The target was a 3-keto-disaccharide hydrolase domain-containing protein from the PVC group.

Target sequence: MHLIHNTVVACLSLTVALTAEAPVEEGFEALFDGKSLKGWHVSAKSGHSGTSKNQSGGRWVVEDGAITGSQDVPGNGGLIVSDGEYGDFEVALEMNNDFGPDSGLFLRSTEDGKAWQAMIDYHAGGNLMGIYGEGLGGNPHVRNYNFTDKVTEIEAKKTGEPPVALPVLPAAWPHFWRAGQWNELRARIEGNPPHITTWINGVKIMEWQEKEVRHPDKGAIALQVHGGGDFTKQFVRYRNIRVKRLGVAK

Starting binder: MVEELPPDDPRLTPEERAVFDRLARRAGLPPANVRVFRSEKAIAFFDPKMDRAYLVTQEEIREAFAAGEPDHLPVSSIDSPFAEDVIDQVRSLE

Here is the predicted structure of the unmutated complex.
């Protein structure tokens, strides 16, 4: 039953008990120490920093045990990029926001933000954890729901070949996605051409198989503050960032 | 073939214009700044101030209007600083 969501929501309760102050899951290593940006660097090289003419990559600080990203001037975002590179891996983190700038979880990213992205788009027509090839010709672009005119409501949207059904009914979404609170996001990427899987709060949201080798088989994990608009007083926050390397590749 | 059109181009169909008008109301899409990318299969409305595009297929438009539900159009957004990604996304749907 794809609506094991209620059972998986119970697993999310267990995950919450494990994530904030719990030990790292077996095979995972911490990418964030909860107190510094050690192991991470800001990149102003993406188009998200275009408002500053690539002079700054947004504002990135650690607050209350979380990496906190915001625009540093109106419309200027950027990336925070892992110092390490990863080939086949699974990454998990917790995310919270105040519905300001959009964000994204970038897989095998370059410094200028070419990556397979698990989307974090909080606006009408947006999506969480669908897959988007930023700087890769906008391919893939696969999702199974859209936010409506409210960022707490969804409607079914079927894309991809074959399409992947959303296992969460729209009426259940407000109990599944805890708006304004911490939620767990997880992504796995394997192979080249890659296979990508994403989860929200322990529930698989999207799965997609790339057909062509068109991007390196390794790169950074990156987090985004989207450019555009004016979100200098708003933010996205990430904590409990951990990665599991798969197979023998880095 | 993907073409770029002005947002007020008379070649936009009544259905495409209805999508645009809905986006102006629903998402605050500023009509004067929008770039329109269109193919036989899809249309995108790109707001370069937000680095955001809204994409819908011509089939989705036809189905919504044929069903008598023009106010419920399944428009998806693309957040990208790369207009080329938007153009390529429209092209890839051909």
């Amino acid at each position: 039953m794809h609506l094991i969501h209620n059972t998986v929501v119970a697993c999310l309760s267990l995950t919450v008990a494990l994530t904030a102050e719990a030990p790292v899951e077996e095979g995972f290593e911490a990418l964030f120490d909860g107190k510094s940006l050690k192991g991470w660097h800001v990149s102003a090289k993406s188009g998200h920093s275009g408002t500053s003419k690539n002079q700054s990559g947004g504002r990135w600080v650690v607050e209350d045990g979380a990496i906190t990203g915001s625009q540093d001037v109106p419309g200027n975002g950027g990336l925070i990029v892992s110092d390490g590179e990863y080939g086949d891996f699974e990454v998990a983190l917790e995310m919270n926001n105040d519905f300001g700038p959009d964000s994204g979880l970038f897989l095998r990213s370059t410094e200028d933000g070419k990556a397979w992205q698990a989307m974090i788009d909080y606006h009408a027509g947006g999506n969480l954890m669908g897959i988007y090839g930023e700087g890769l010709g906008g391919n893939p672009h696969v999702r199974n729901y859209n936010f409506t005119d409210k960022v707490t409501e969804i409607e079914a949207k079927k894309t991809g070949e074959p399409p992947v059904a959303l296992p969460v009914l729209p009426a259940a979404w407000p109990h599944f996605w805890r708006a304004g609170q911490w939620n767990e996001l997880r992504a796995r990427i394997e192979g080249n051409p890659p296979h990508i899987t994403t989860w929200i709060n322990g529930v698989k949201i999207m799965e997609w198989q790339e057909k062509e080798v068109r991007h390196p088989d390794k790169g950074a994990i990156a987090l985004q503050v989207h450019g555009g608009g004016d979100f200098t007083k708003q933010f996205v926050r990430y904590r409990n960032i951990r990665v599991k390397r798969l197979g023998v590749a880095k | 073939m993907v073409e770029e059109l002005p947002p007020d181009d008379p070649r936009l169909t009544p259905e495409e214009r209805a999508v645009f008008d809905r986006l102006a109301r629903r998402a605050g899409l500023p009509p004067a700044n929008v770039r329109v990318f269109r193919s036989e299969k899809a249309i995108a409305f790109f707001d370069p101030k937000m680095d955001r595009a809204y994409l819908v297929t011509q089939e989705e438009i036809r189905e919504a209007f044929a069903a008598g539900e023009p106010d419920h159009l399944p428009v998806s957004s693309i957040d990208s600083p790369f207009a080329e990604d938007v153009i390529d996304q429209v092209r890839s749907l051909e």

All structures and changes in binding described here were predicted by computation rather than measured.

## Step 1: Positions 51 and 71

With tryptophan in place of Asp51 and glutamate in place of Asp71, the binder was predicted to bind more tightly than the starting design and became the current lead. Asp51, on a strand, had only grazed the target, whereas the tryptophan lay against target His48, Gly227 and Gly228. Glycines leave backbone exposed for a flat ring to cover, and position 71 made no lasting contact either way, so tryptophan seemed the likelier contributor, though it was not tested alone.

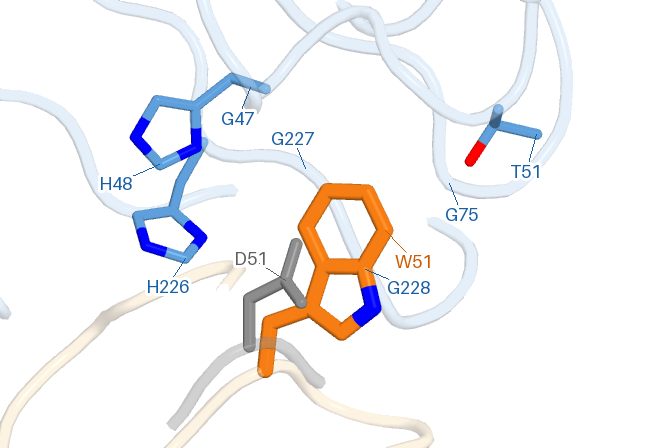
Tryptophan (orange) in place of Asp51 (gray), with target residues in blue, including His48, Gly227 and Gly228. The close-ups each come from a single predicted structure, whose polar contacts are dashed; the description keeps to bonds found in a majority of the models.

## Step 2: Positions 55 and 76

Our model estimated that valine in place of Leu55 and aspartate in place of Ser76 left binding about the same, and neither was kept. Position 55 stayed out of the interface. The aspartate preserved serine's hydrogen bond to target Asn146 and added salt bridges to target Arg143 and Lys157, perhaps only repaying the cost of stripping water from the charges.

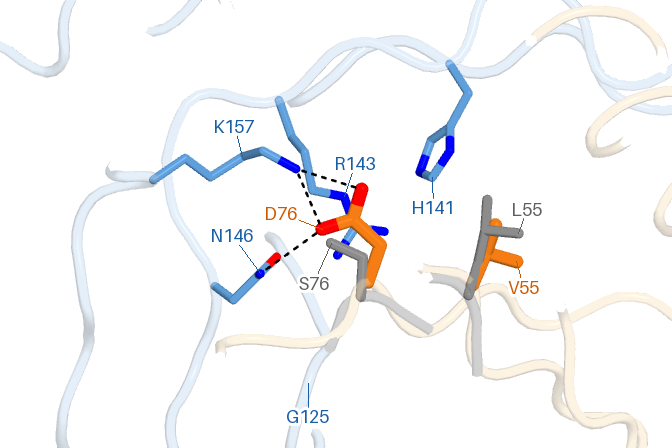
Aspartate in place of Ser76 and valine in place of Leu55, with target Arg143, Asn146 and Lys157.

## Step 3: Positions 78 and 80

With serine in place of Ile78 and alanine in place of Ser80, the modelled binder appeared to outbind the current lead, and both mutations were carried forward. The smaller residue at 78 gave up packing against target Tyr132 and His141, while position 80 still only brushed target His226. Nearby, binder Gln89 traded hydrogen bonds with target Gly138 and His141 for one with Tyr132, and binder Ser92 bonded to the Gly138 backbone. A slimmer loop may have let the adjoining helix settle differently.

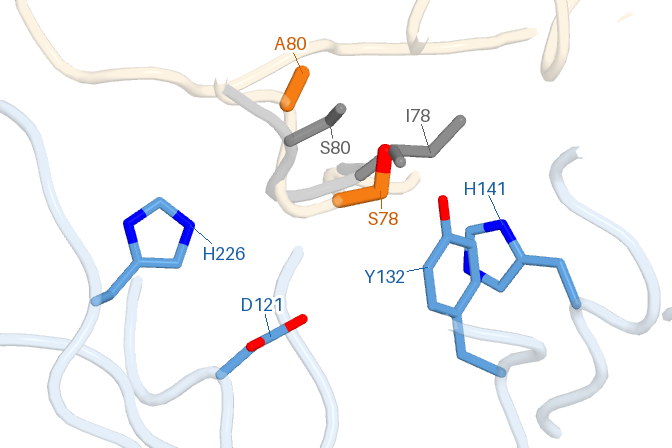
Serine in place of Ile78 and alanine in place of Ser80, with target Tyr132, His141 and His226.

## Step 4: Position 79

Leucine in place of Asp79 was predicted to loosen binding and was discarded. It removed a negative charge from beside target Asp102 and Asp121, but lost a hydrogen bond to target His226. Pressing a greasy side chain against those two carboxylates probably deprived them of water without offering a polar partner.

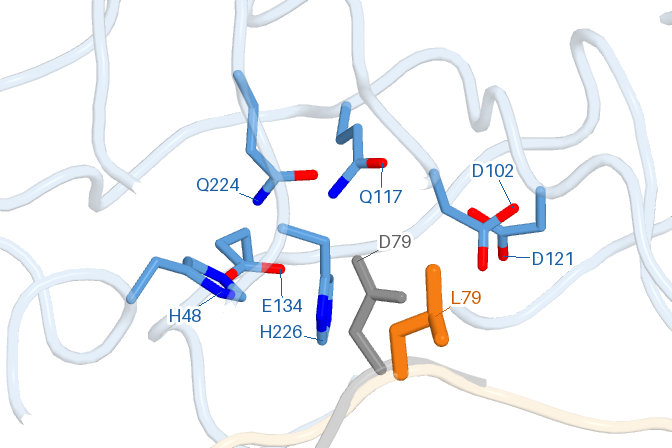
Leucine in place of Asp79, with target Asp102, Asp121 and His226.

## Step 5: Positions 81 and 82

Our model estimated that glutamine in place of Pro81 and leucine in place of Phe82 diminished binding, so the current lead stood. Glutamine hydrogen-bonded to the backbone of target Gly47 but lost proline's contact with target His48, and leucine did not maintain phenylalanine's contact with Gly47. Reduced packing or a more flexible loop could have been responsible.

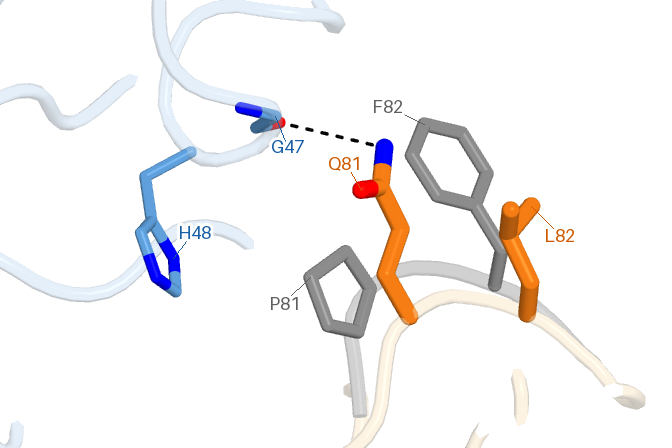
Glutamine in place of Pro81 and leucine in place of Phe82, with target Gly47 and His48.

## Step 6: Positions 60 and 80

With aspartate in place of Glu60 and leucine in place of Ala80, the binder fell far below the current lead in predicted binding. Aspartate, one carbon shorter, exchanged the salt bridge to target Lys157 for a hydrogen bond to target Thr159. Leucine reached target Tyr132, possibly crowding the loop, but the two effects could not be separated.

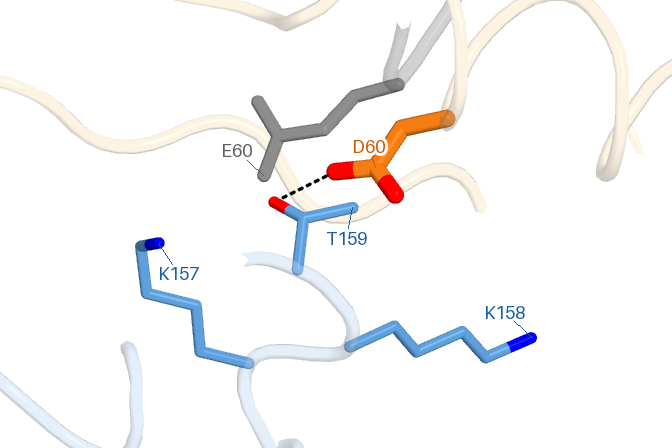
Aspartate in place of Glu60, with target Lys157 and Thr159.

## Step 7: Positions 52 and 74

Asparagine in place of Arg52 and lysine in place of Pro74 gave a binder predicted to be much looser than the current lead. Asparagine still touched target His123 but could not replace the salt bridge to target Asp102. Lysine lost proline's packing and backbone hydrogen bond with target Lys157, bonding instead to the backbone of target Ala156. Either loss may have mattered.

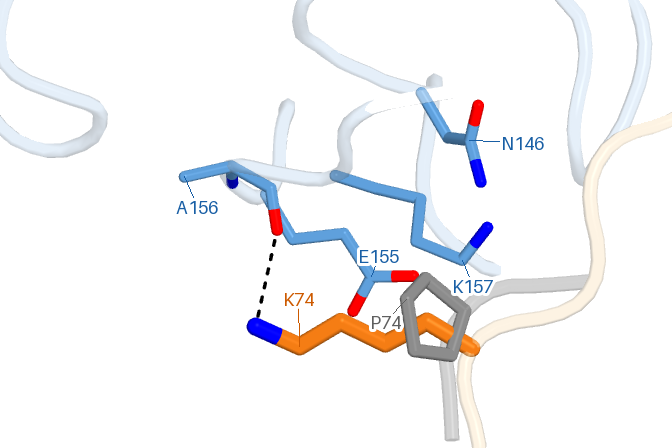
Lysine in place of Pro74, with target Glu155, Ala156 and Lys157.

## Step 8: Positions 78 and 88

Our model estimated that histidine in place of Ser78 and tyrosine in place of Asp88 sharply diminished binding, and both were dropped. Histidine rested against target Tyr132 and His141, as isoleucine once had, while tyrosine simply retained aspartate's contact with target Gly137. Together with step 3, this suggested that bulk at 78 was unwelcome, although neither step isolated that position.

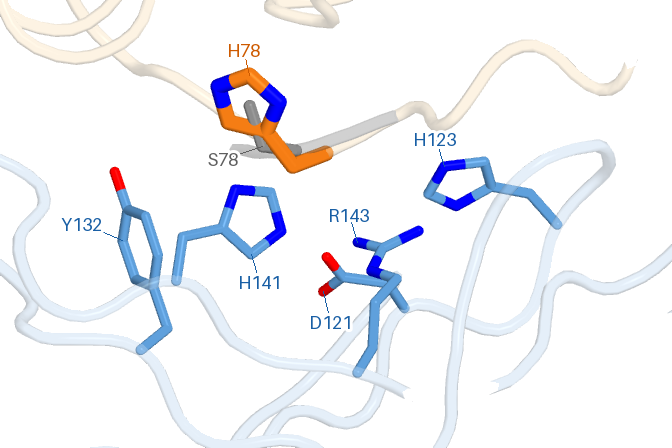
Histidine in place of Ser78, with target Tyr132 and His141.

## Step 9: Positions 54 and 79

With arginine in place of Tyr54 and alanine in place of Asp79, the modelled binder underperformed the current lead by a wide margin. Both residues at 54 only skimmed target Ala124. Alanine, like leucine before it, lost the hydrogen bond to target His226, and binder Ser77 lost its bonds to target His123 and Gly126, suggesting a wider disturbance of the loop.

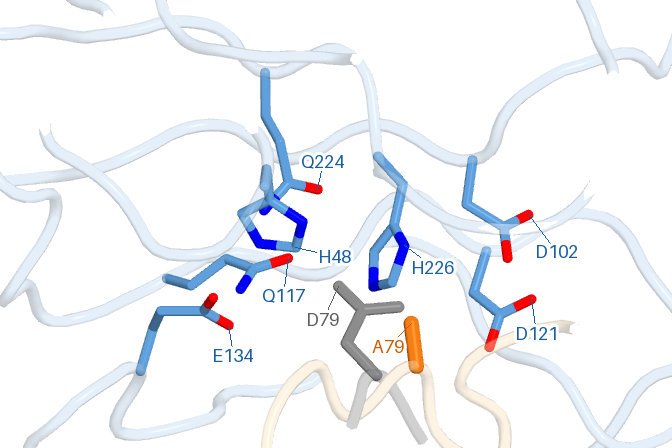
Alanine in place of Asp79, with target Asp102, Asp121 and His226.

## Step 10: Positions 82 and 89

Asparagine in place of Phe82 and glutamate in place of Gln89 were predicted to tighten binding, and this variant became the current lead. Position 82 let go of target Gly47, while glutamate kept the hydrogen bond to target Tyr132 and added one to target His141. A carboxylate suits such a pair of donors. New hydrogen bonds also joined binder Tyr54, Ser78 and Asp79 to target Ala124, Tyr132 and Gln117, respectively, so the benefit may have been spread across the interface.

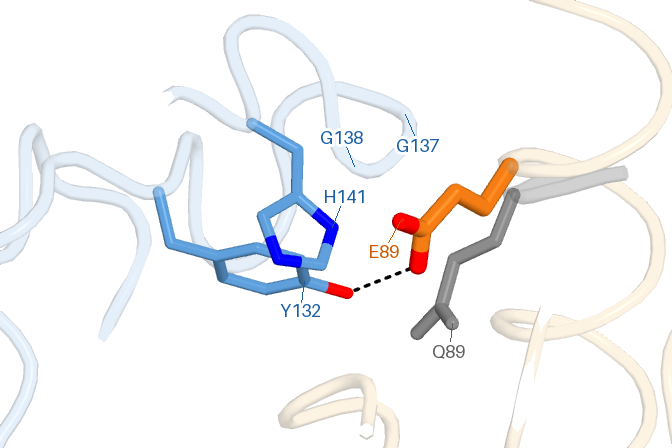
Glutamate in place of Gln89, with target Tyr132, Gly138 and His141.

## Step 11: Positions 54 and 80

Our model estimated that phenylalanine in place of Tyr54 and leucine in place of Ala80 weakened binding, and neither was retained. Lacking a hydroxyl, phenylalanine could not bond to the backbone of target Ala124, and position 80 lost its backbone hydrogen bond to target Tyr132. Leucine at 80 had now featured in two unfavorable pairs, hinting at limited room.

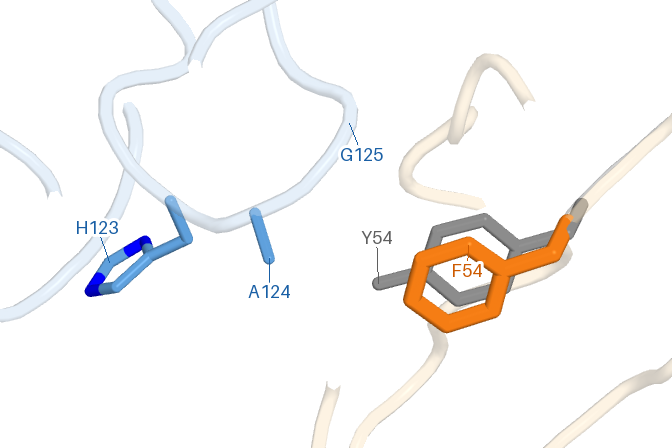
Phenylalanine in place of Tyr54, with target His123, Ala124 and Gly125.

## Step 12: Positions 54 and 89

With phenylalanine in place of both Tyr54 and Glu89, the binder was expected to underperform the current lead. The bond to target Ala124 again disappeared, and the ring at 89 leaned on target Tyr132 without glutamate's hydrogen bonds to Tyr132 and His141. Nonpolar contact was apparently a poor substitute for these polar links.

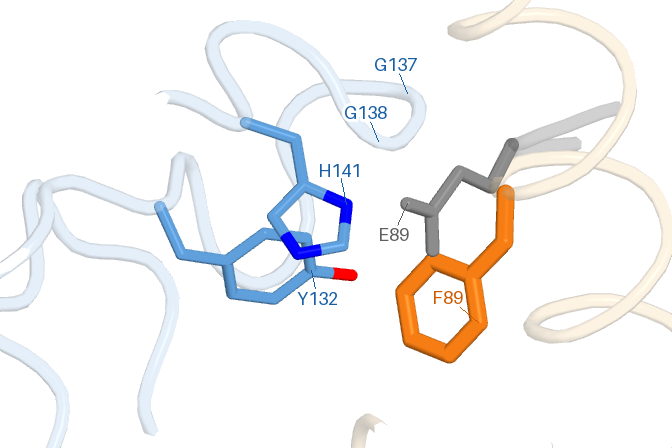
Phenylalanine in place of Glu89, with target Tyr132 and His141.

## Step 13: Position 49

Asparagine in place of Lys49 left predicted binding on par with the current lead and was not adopted. Both residues bonded to target Gly229 backbone to backbone, which probably explained why the side chain mattered little.

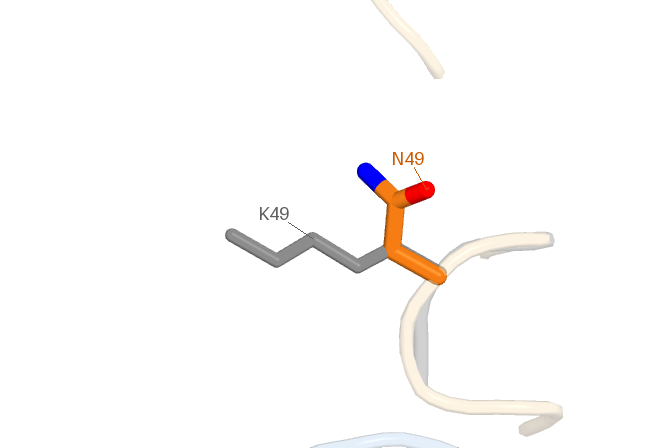
Asparagine in place of Lys49, with no target residue near enough to be drawn.

## Step 14: Position 79

Our model estimated that proline in place of Asp79 boosted binding, and the mutation joined the current lead. Proline kept the packing against target Met119 and Tyr132 and the backbone hydrogen bond to target His226. It gave up a bond to target Gln117 but removed a negative charge near target Asp121 and Glu134. Leucine and alanine had also removed that charge, in an earlier lead, but had lost the bond to His226. Proline plausibly relieved repulsion while stiffening a loop that remained anchored.

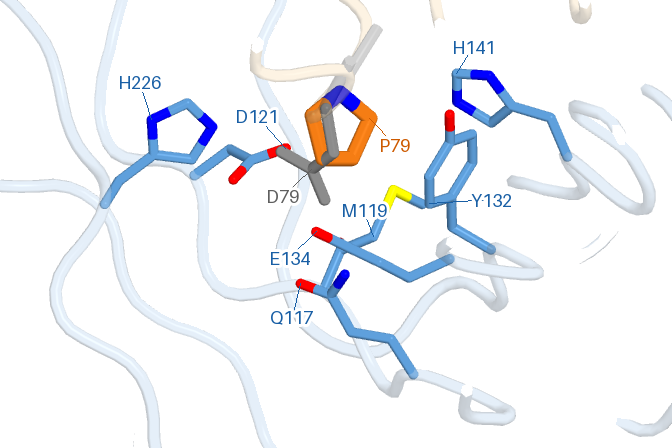
Proline in place of Asp79, with target Met119, Asp121, Tyr132 and His226.

## Step 15: Position 81

With histidine in place of Pro81, the modelled binder appeared to match the current lead, so proline stayed. Histidine preserved the contact with target His48, adding a hydrogen bond to it and a contact with target Gly47. These additions may have been offset by the loss of proline's rigidity.

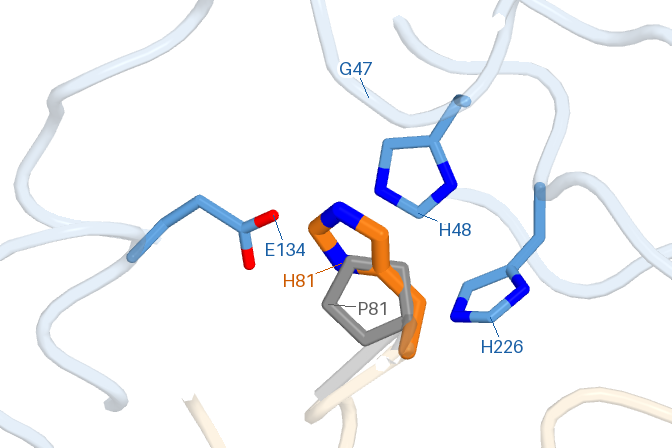
Histidine in place of Pro81, with target Gly47 and His48.

## Step 16: Position 52

Proline in place of Arg52 was predicted to bind more loosely than the current lead and was rejected. The salt bridge to target Asp102 vanished, as it had with asparagine, and binder Trp51 shifted away from target His48 and Gly227. This supported a role for arginine's charge, although proline may also have distorted the strand.

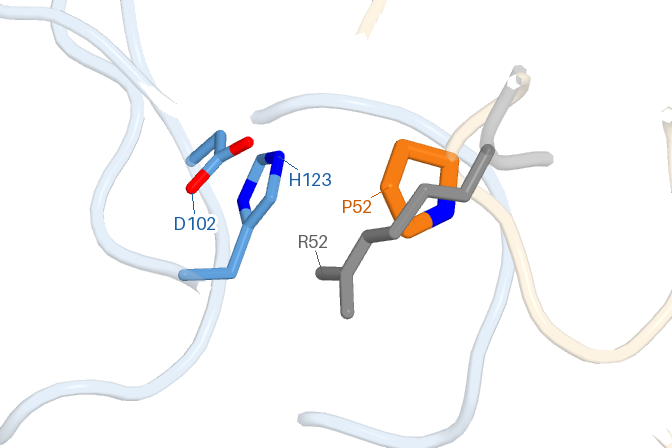
Proline in place of Arg52, with target Asp102 and His123.

## The final design

The best design overall came from step 14. It carried Trp51, Glu71, Ser78, Pro79, Ala80, Asn82 and Glu89, and was predicted to bind far better than the starting binder, with a confidently modelled interface.

Final binder: MVEELPPDDPRLTPEERAVFDRLARRAGLPPANVRVFRSEKAIAFFDPKMWRAYLVTQEEIREAFAAGEPEHLPVSSSPAPNAEDVIDEVRSLE

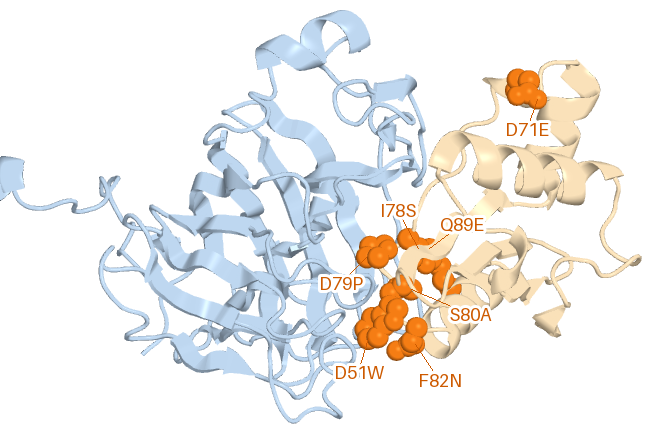
The final complex, with the target pale blue, the binder pale orange and the side chains that differ from the start as orange spheres.

The predictions favored a binder strand offering a broad aromatic ring at 51 to target His48, Gly227 and Gly228, arginine at 52 to target Asp102, and a tyrosine hydroxyl at 54 to target Ala124. They also favored glutamate at 60 and proline at 74 against target Lys157, and glutamate at 89 beside target His141. In the binder loop, where Ser76 and Ser77 supplied hydrogen bonds, the preferred pattern was small residues at 78 and 80, proline at 79 against target Met119 and Tyr132, and a ring at 81 against target His48. Many of these preferences rested on paired mutations, with the most direct evidence at 52 and 79. The predictions argued against bulk at 78 or 80, leucine at 79, shortening the salt-bridging side chains, and exchanging hydrogen-bonding groups at 54 and 89 for nonpolar rings.